# Editing an antibody against a bacterial HicB family protein

A phenylalanine sits on a helix of this bacterial HicB family protein, an aromatic ring amid a run of acidic side chains. That helix and a neighbouring strand form the site for an antibody Fv.

Target sequence: MLEYKGYVGTVEPDEGAFIGRVVGLRDVITFEGETYREVEQAFRDSIDDYLAFCAERGEQPDRTFKGRIPLRLTPEVHRRAAARAEAEGLSLNQWIAKRIEAAVARP

Starting Fv: VH: EVQLVESGGGLVQPGGSLRLSCAASGFTISSVWMHWVRQAPGKGLEWVAKIKSNVRKTYYADSVKGRFTISADTSKNTAYLQMNSLRAEDTAVYYCSRSRAFLPSSFFFYWGQGTLVTVSS VL: DIQMTQSPSSLSASVGDRVTITCRASQDIGNNLAWYQQKPGKAPKLLIYSADKLGSGVPSRFSGSRSGTDFTLTISSLQPEDFATYYCQQDYNEPGATFGQGTKVEIK

Here is the predicted structure of the unmutated complex.
Amino acid sequence: MLEYKGYVGTVEPDEGAFIGRVVGLRDVITFEGETYREVEQAFRDSIDDYLAFCAERGEQPDRTFKGRIPLRLTPEVHRRAAARAEAEGLSLNQWIAKRIEAAVARP
Amino acid sequence: EVQLVESGGGLVQPGGSLRLSCAASGFTISSVWMHWVRQAPGKGLEWVAKIKSNVRKTYYADSVKGRFTISADTSKNTAYLQMNSLRAEDTAVYYCSRSRAFLPSSFFFYWGQGTLVTVSS
Amino acid sequence: DIQMTQSPSSLSASVGDRVTITCRASQDIGNNLAWYQQKPGKAPKLLIYSADKLGSGVPSRFSGSRSGTDFTLTISSLQPEDFATYYCQQDYNEPGATFGQGTKVEIK
């Protein structure tokens, strides 16, 4: 799994080489190479060219991750998160986002 | 602005050699596929060769394999077509073109003006 | 070794006519087809890519469509500047491109 500029790519073997695509888009973005290093470079090249293409046409590039997720909490966890958000002067959403940011920054 | 300028065409005898150049501006040639496409007088289009320098890949049409070599000099942002063992049927206007790296098929979004190669005794 | 059969080889039409050009692939190529316009003495210009997507700056009277292995370029209302030769092109499963033989459109 490859990641670059907020895009995620998957890679599969194909007849002694590797082929790949960016996932979760309506637009098609593909890349290929004979080695993993080459396919990783091709992934970056394809993303950069796709963004340039969108800019040339005055169009917004398609994105996979919009930052919106459905979340279900137990009533007890919900109550405690809400209380902590209030104590910190944050909305519940802001407090949750802050905790997730801290968690994903950890090695 | 993307521009492609071909040069190096001319008159050459059968069995001779010629080197075509494609000077590119407005983008970096190493990160995309660069192509040569030719058109014999009064005929249709024929793809000749392609290169992507970042992945060191080259491909050739069967009609030119072993005789033509595509290359690139990224410091000059220029692609080349070295043509050896030329034949009368290689007579054509040679176009340099660029396709998109991200699309699964090569579609030719940009074309130069072409350079004429004539192979005649 | 995918063959592209383009038809007709030539046609004559009047300004304002609807013009249809077809290209048949010898096997399934998905949407991996482009259309080009070429005027005498000029380089080709991309009209349609990925079967039905307009190239940059291409007038909306041009459209592309696919039915299986049959691809169609349509000019909804022919204009005097549409006098040209049109080519289809694919590059599916092959390292190189294959062009149709061309369709010459003449305007009366």

All structures and changes in binding described here come from computational prediction, not laboratory measurement. Numbering is sequential along each chain. Antibody residues are marked VH or VL, and all others belong to the target.

Initially, VH Phe102 lies against Ile29, Ser46, Asp49, Tyr50 and Phe53. VH Arg98 pairs with Asp49, and VH Arg100 with Asp49 and Glu56. Each design is built on, and compared with, the best so far, called the template.

## 1. VH Pro104Arg

VH Pro104Arg, in CDR-H3, is predicted to be beneficial. Proline rests on Thr30, whereas arginine only grazes Ile19 and Thr30, and VH Lys52 loses its salt bridge to Asp45. These contacts do not explain the gain, though positive charge may suit so acidic a site. This design becomes the template.

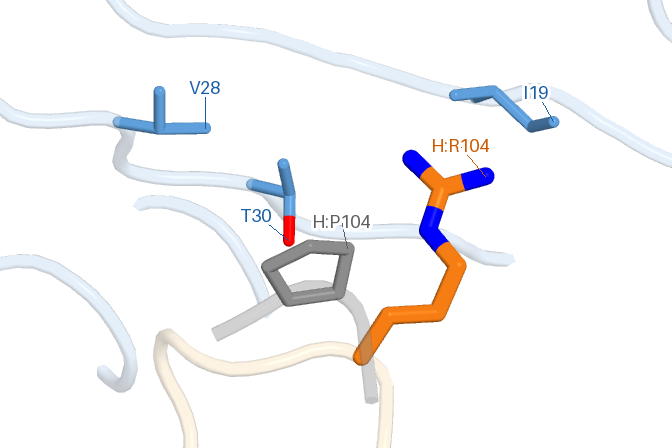
VH Pro104Arg near Ile19, Val28 and Thr30, with the old side chain gray, the new one orange and target residues blue. In every panel, a dashed line is a polar contact in that particular model; some don't hold up in repeat predictions, and the text doesn't count them.

## 2. VH Ser30His, VL Ser56Asp

Together, these edits are predicted to weaken binding greatly. VH His30 gives up serine's light contact with Asp45, and VL Asp56 merely brushes Arg57, which loses its hydrogen bond to the VL Leu54 backbone. A new carboxylate may be unwelcome near Glu56, but either edit could be responsible.

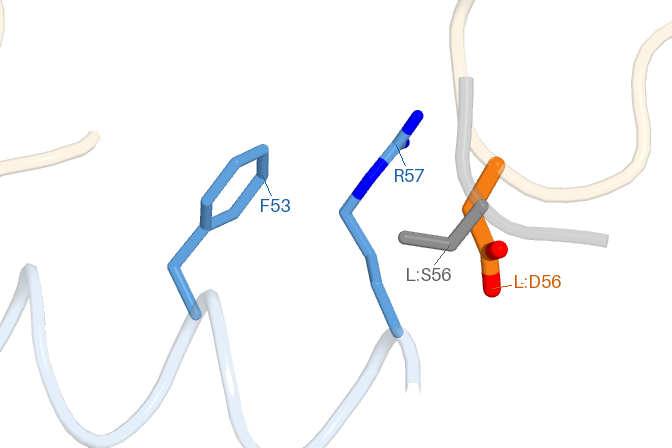
VL Ser56Asp beside Phe53 and Arg57.

## 3. VH Arg100Val, VH Arg104Trp, VL Tyr49Trp

Predicted affinity falls sharply with this trio. VH Val100 still meets Phe53 but cannot form arginine's salt bridges to Asp49 and Glu56. The pose shifts, with VH Trp104 against Thr30 and Gln94, and VL Trp49 against Phe53 and Arg57. The added packing seems a poor exchange for charge pairing.

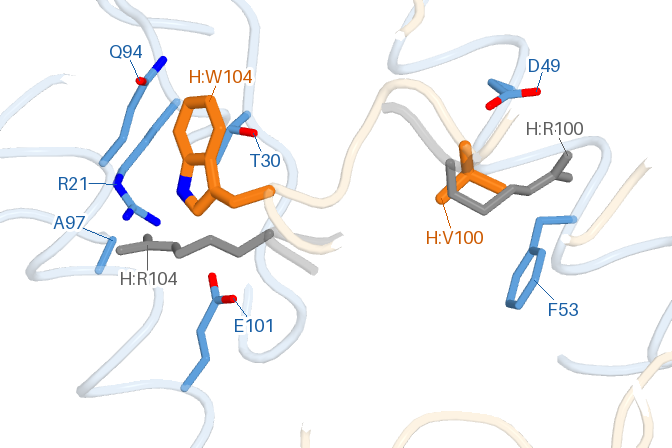
VH Arg104Trp and VH Arg100Val with Thr30, Asp49, Phe53 and Gln94, the old binder overlaid on the new pose.

## 4. VL Asn93Asp

VL Asn93Asp is predicted to be neutral. Neither side chain at this CDR-L3 position makes lasting contact with the target, which probably explains why the negative charge is tolerated. The edit is not kept.

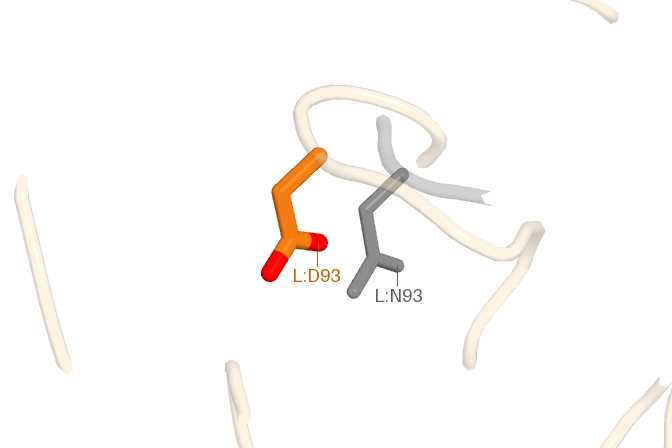
VL Asn93Asp, with no target residue near enough to draw.

## 5. VH Val55Ile, VH Arg104Leu, VL Gly96Gln

The calculation strongly disfavors this combination. VH Ile55 lies on Glu32 and Gly33, whereas valine met Glu38, and VL position 96 stays out of contact. VH Leu104 presses on Thr30, and a backbone hydrogen bond from VH Phe102 to Thr30 disappears. Losing that bond or arginine's charge may matter, but no edit is isolated.

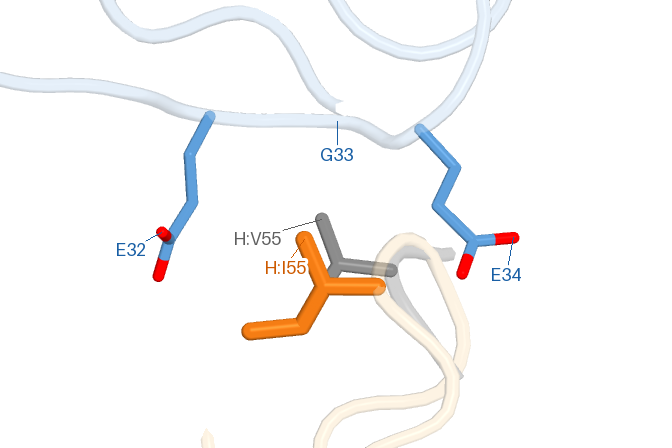
VH Val55Ile by Glu32, Gly33 and Glu34, the old binder overlaid on the new pose.

## 6. VH Thr28Pro, VH Ser30Arg, VL Ser56Tyr

These edits are predicted to strengthen binding. In CDR-H1, VH Arg30 turns a glancing contact with Asp45 into a salt bridge and lies along Gln41, while VH Pro28 just reaches Asp45. In CDR-L2, VL Tyr56 covers Glu56 and Arg57, where serine offered little. VH Arg56 also gains a salt bridge to Glu38. Longer side chains plausibly secure both ends of the helix, and all three edits enter the template.

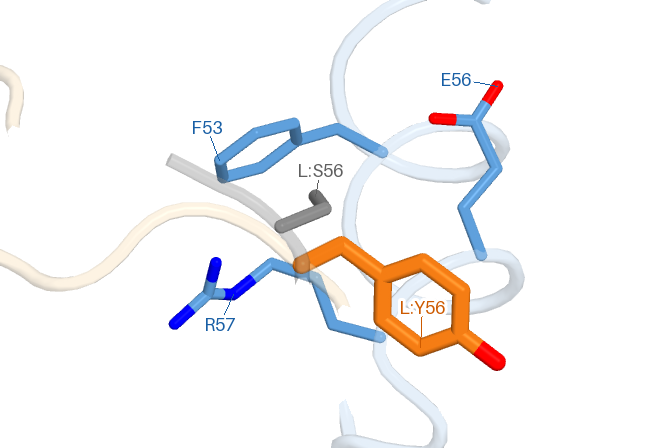
VL Ser56Tyr with Phe53, Glu56 and Arg57.

## 7. VH Arg56Tyr, VH Ala101Leu, VH Phe102Tyr

This set is predicted to be severely damaging. No reliable pose emerges, so only the old contacts offer clues. VH Arg56 pairs with Glu34 and Glu38 in the template, a charged role tyrosine cannot fill. VH Ala101 and VH Phe102 fit closely against Ser46 and Asp49, perhaps leaving no room for a larger side chain or an added hydroxyl.

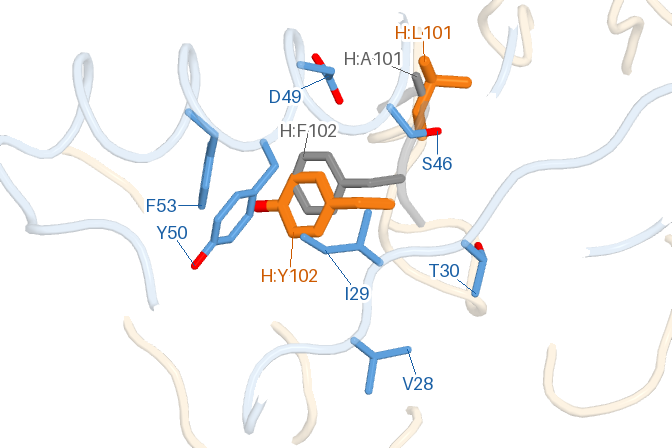
VH Phe102Tyr and VH Ala101Leu among Ile29, Ser46, Asp49, Tyr50 and Phe53.

## 8. VH Arg30Leu, VH Val55Tyr, VH Phe102Ala

With these edits, predicted affinity drops steeply, and the antibody's placement is again uncertain. Alanine removes the ring spanning Ile29 and the helix, leucine cannot pair with Asp45, and tyrosine adds bulk where the template's valine now meets Glu32 and Gly33. The missing ring is a likely contributor, though it is not tested alone.

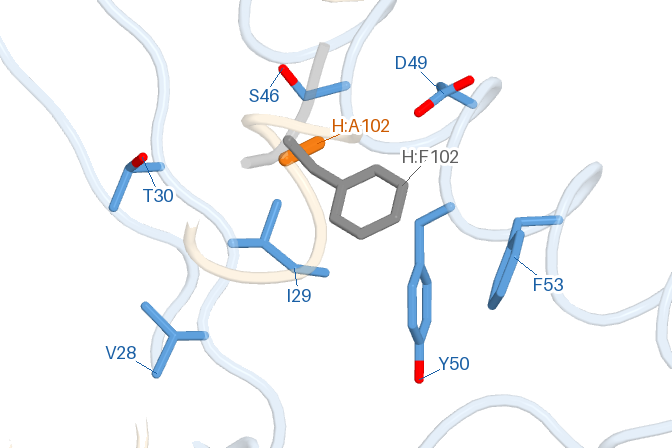
VH Phe102Ala facing Ile29, Ser46, Asp49, Tyr50 and Phe53.

## 9. VH Pro28Tyr, VH Arg30His, VH Arg100His

The combination is predicted to be highly deleterious. VH Tyr28 finds no stable partner. VH His30 and VH His100 hydrogen-bond to Asp45 and Asp49 respectively, but the arginines' salt bridges, including that to Glu56, are gone. Histidine is shorter and mostly uncharged, suggesting that hydrogen bonds alone serve these carboxylates poorly.

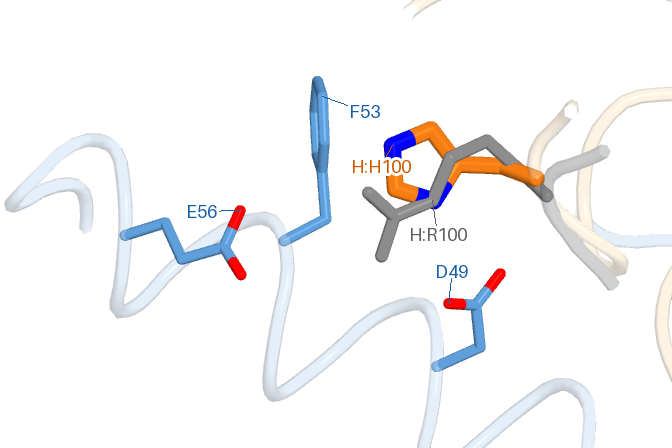
VH Arg100His with Asp49, Phe53 and Glu56.

## 10. VH Arg56Ile, VH Tyr110Met, VL Tyr56Arg

This design is heavily disfavored by the calculation. VH Ile56 abandons the salt bridges to Glu34 and Glu38, and VH Met110 lacks tyrosine's hydrogen bond to Glu56. VL Arg56 bonds to the Glu56 backbone but no longer covers Arg57, and VH Arg30 separates from Gln41 and Asp45. The scattered polar losses probably add up.

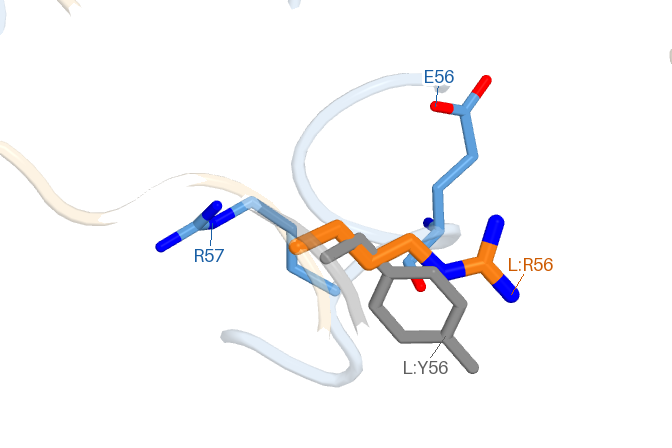
VL Tyr56Arg beside Glu56 and Arg57.

## 11. VH Val55Ile, VH Leu103Met

This pair is predicted to be advantageous. VH Ile55 keeps valine's contacts with Glu32 and Gly33. Where leucine only skimmed Thr30, flexible VH Met103 settles against Phe53, plausibly enclosing that ring more fully. Credit cannot be divided, but the result suggests that isoleucine alone does not account for design 5. Both edits join the template.

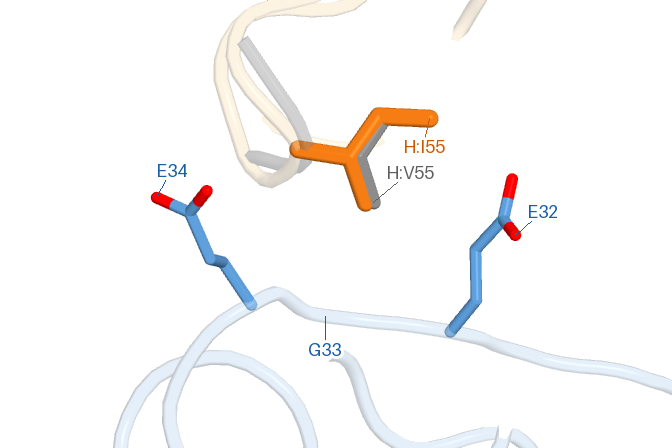
VH Val55Ile against Glu32, Gly33 and Glu34.

## 12. VH Arg30Leu, VL Gly55Ser, VL Tyr56Ile

These edits are predicted to weaken binding markedly. VH Leu30 loses Gln41 and Asp45, and nearby VH Asn54 drops its hydrogen bonds to the Glu32 and Glu34 backbone. VL Ile56 reaches Arg57 but not Glu56, while VL Ser55, like glycine, hardly meets Arg57. Both ends of the interface appear to loosen.

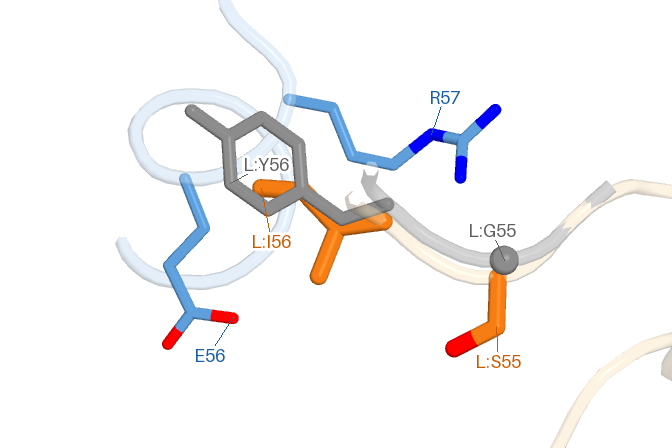
VL Tyr56Ile and VL Gly55Ser near Glu56 and Arg57.

## 13. VH Ile55Phe, VH Arg56Lys, VL Tyr56Phe

Predicted affinity falls with this set. VH Phe55 contacts Glu38 instead of Glu32 and Gly33. VH Lys56 keeps arginine's charge but not its salt bridges, although VH Lys57 picks up Glu34. VL Phe56 preserves tyrosine's packing, so the rearranged CDR-H2 is the likelier cause.

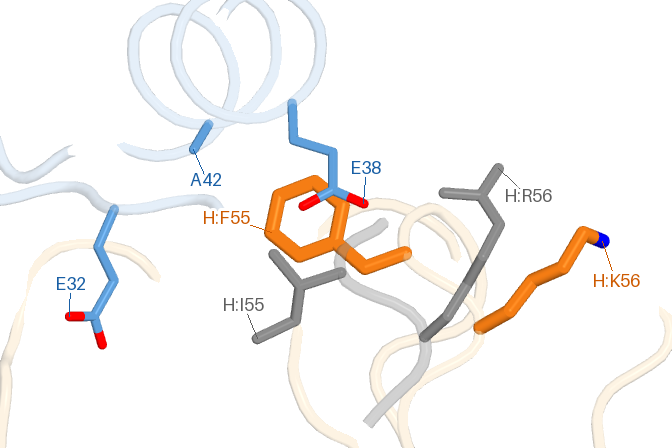
VH Ile55Phe and VH Arg56Lys with Glu32, Glu38 and Ala42, the old binder overlaid on the new pose.

## 14. VL Leu54Arg

VL Leu54Arg is predicted to be tolerated, with no clear gain. This position hydrogen-bonds to Arg57 through its backbone, which either residue can supply. The template is unchanged.

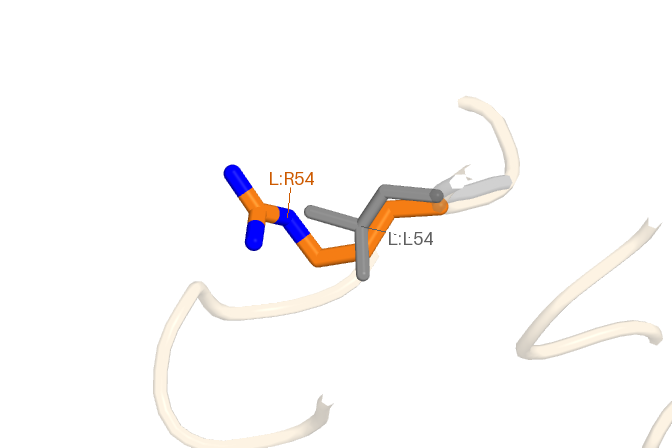
VL Leu54Arg, with no target residue drawn.

## 15. VH Arg98Asn, VH Arg100Lys

The pair is predicted to be strongly deleterious. Both salt bridges to Asp49 vanish: VH Asn98 loses touch with the target, and VH Lys100 lies against Asp49 and Phe53 but pairs only with Glu56. As in designs 3 and 9, depriving Asp49 of a charged partner seems costly.

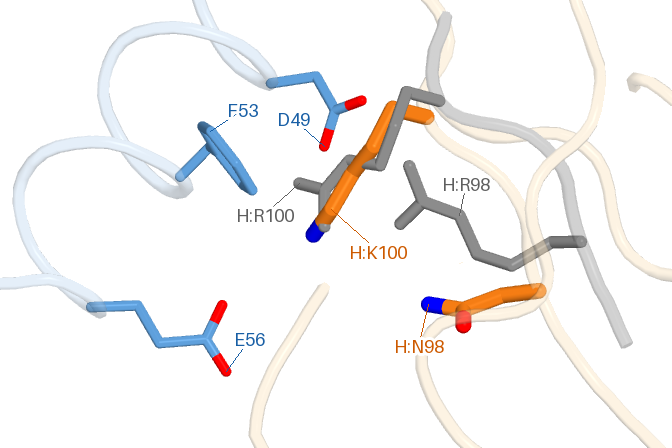
VH Arg100Lys and VH Arg98Asn with Asp49, Phe53 and Glu56.

## What the target wants

Design 11 is the best overall, with predicted binding far stronger than at the start. It carries VH Thr28Pro, Ser30Arg, Val55Ile, Leu103Met and Pro104Arg, plus VL Ser56Tyr.

Final Fv: VH: EVQLVESGGGLVQPGGSLRLSCAASGFPIRSVWMHWVRQAPGKGLEWVAKIKSNIRKTYYADSVKGRFTISADTSKNTAYLQMNSLRAEDTAVYYCSRSRAFMRSSFFFYWGQGTLVTVSS VL: DIQMTQSPSSLSASVGDRVTITCRASQDIGNNLAWYQQKPGKAPKLLIYSADKLGYGVPSRFSGSRSGTDFTLTISSLQPEDFATYYCQQDYNEPGATFGQGTKVEIK

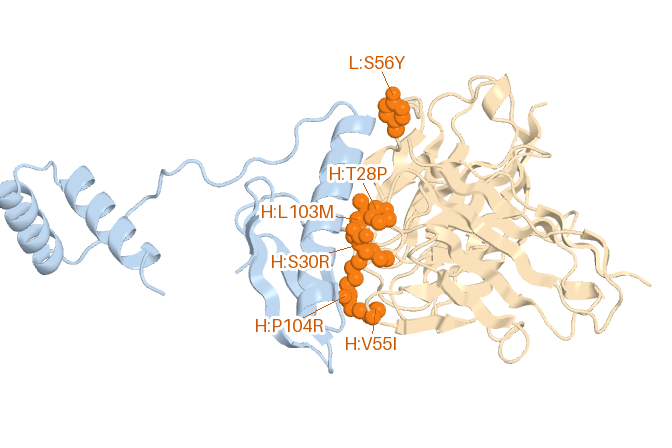
The final complex, with the target pale blue, the binder pale orange and side chains differing from the start as orange spheres.

The predictions favor a hydrophobic centre bordered by arginines. VH Phe102 spans Ile29 and the helix beside a small VH Ala101, while VH Met103, VH Phe109 and VL Tyr49 surround Phe53. Arginine is preferred at VH 30 for Asp45, VH 56 for Glu34 and Glu38, and VH 98 and 100 for Asp49, with the latter also reaching Glu56. At the edges, the calculation favors a branched aliphatic residue at VH 55 and an aromatic ring at VL 56.

Designs that replace those arginines, even with lysine or histidine, or that resize VH 101 and 102, are predicted to bind more weakly. Because most edits are tested in groups, this overall pattern is firmer than the verdict on any single position.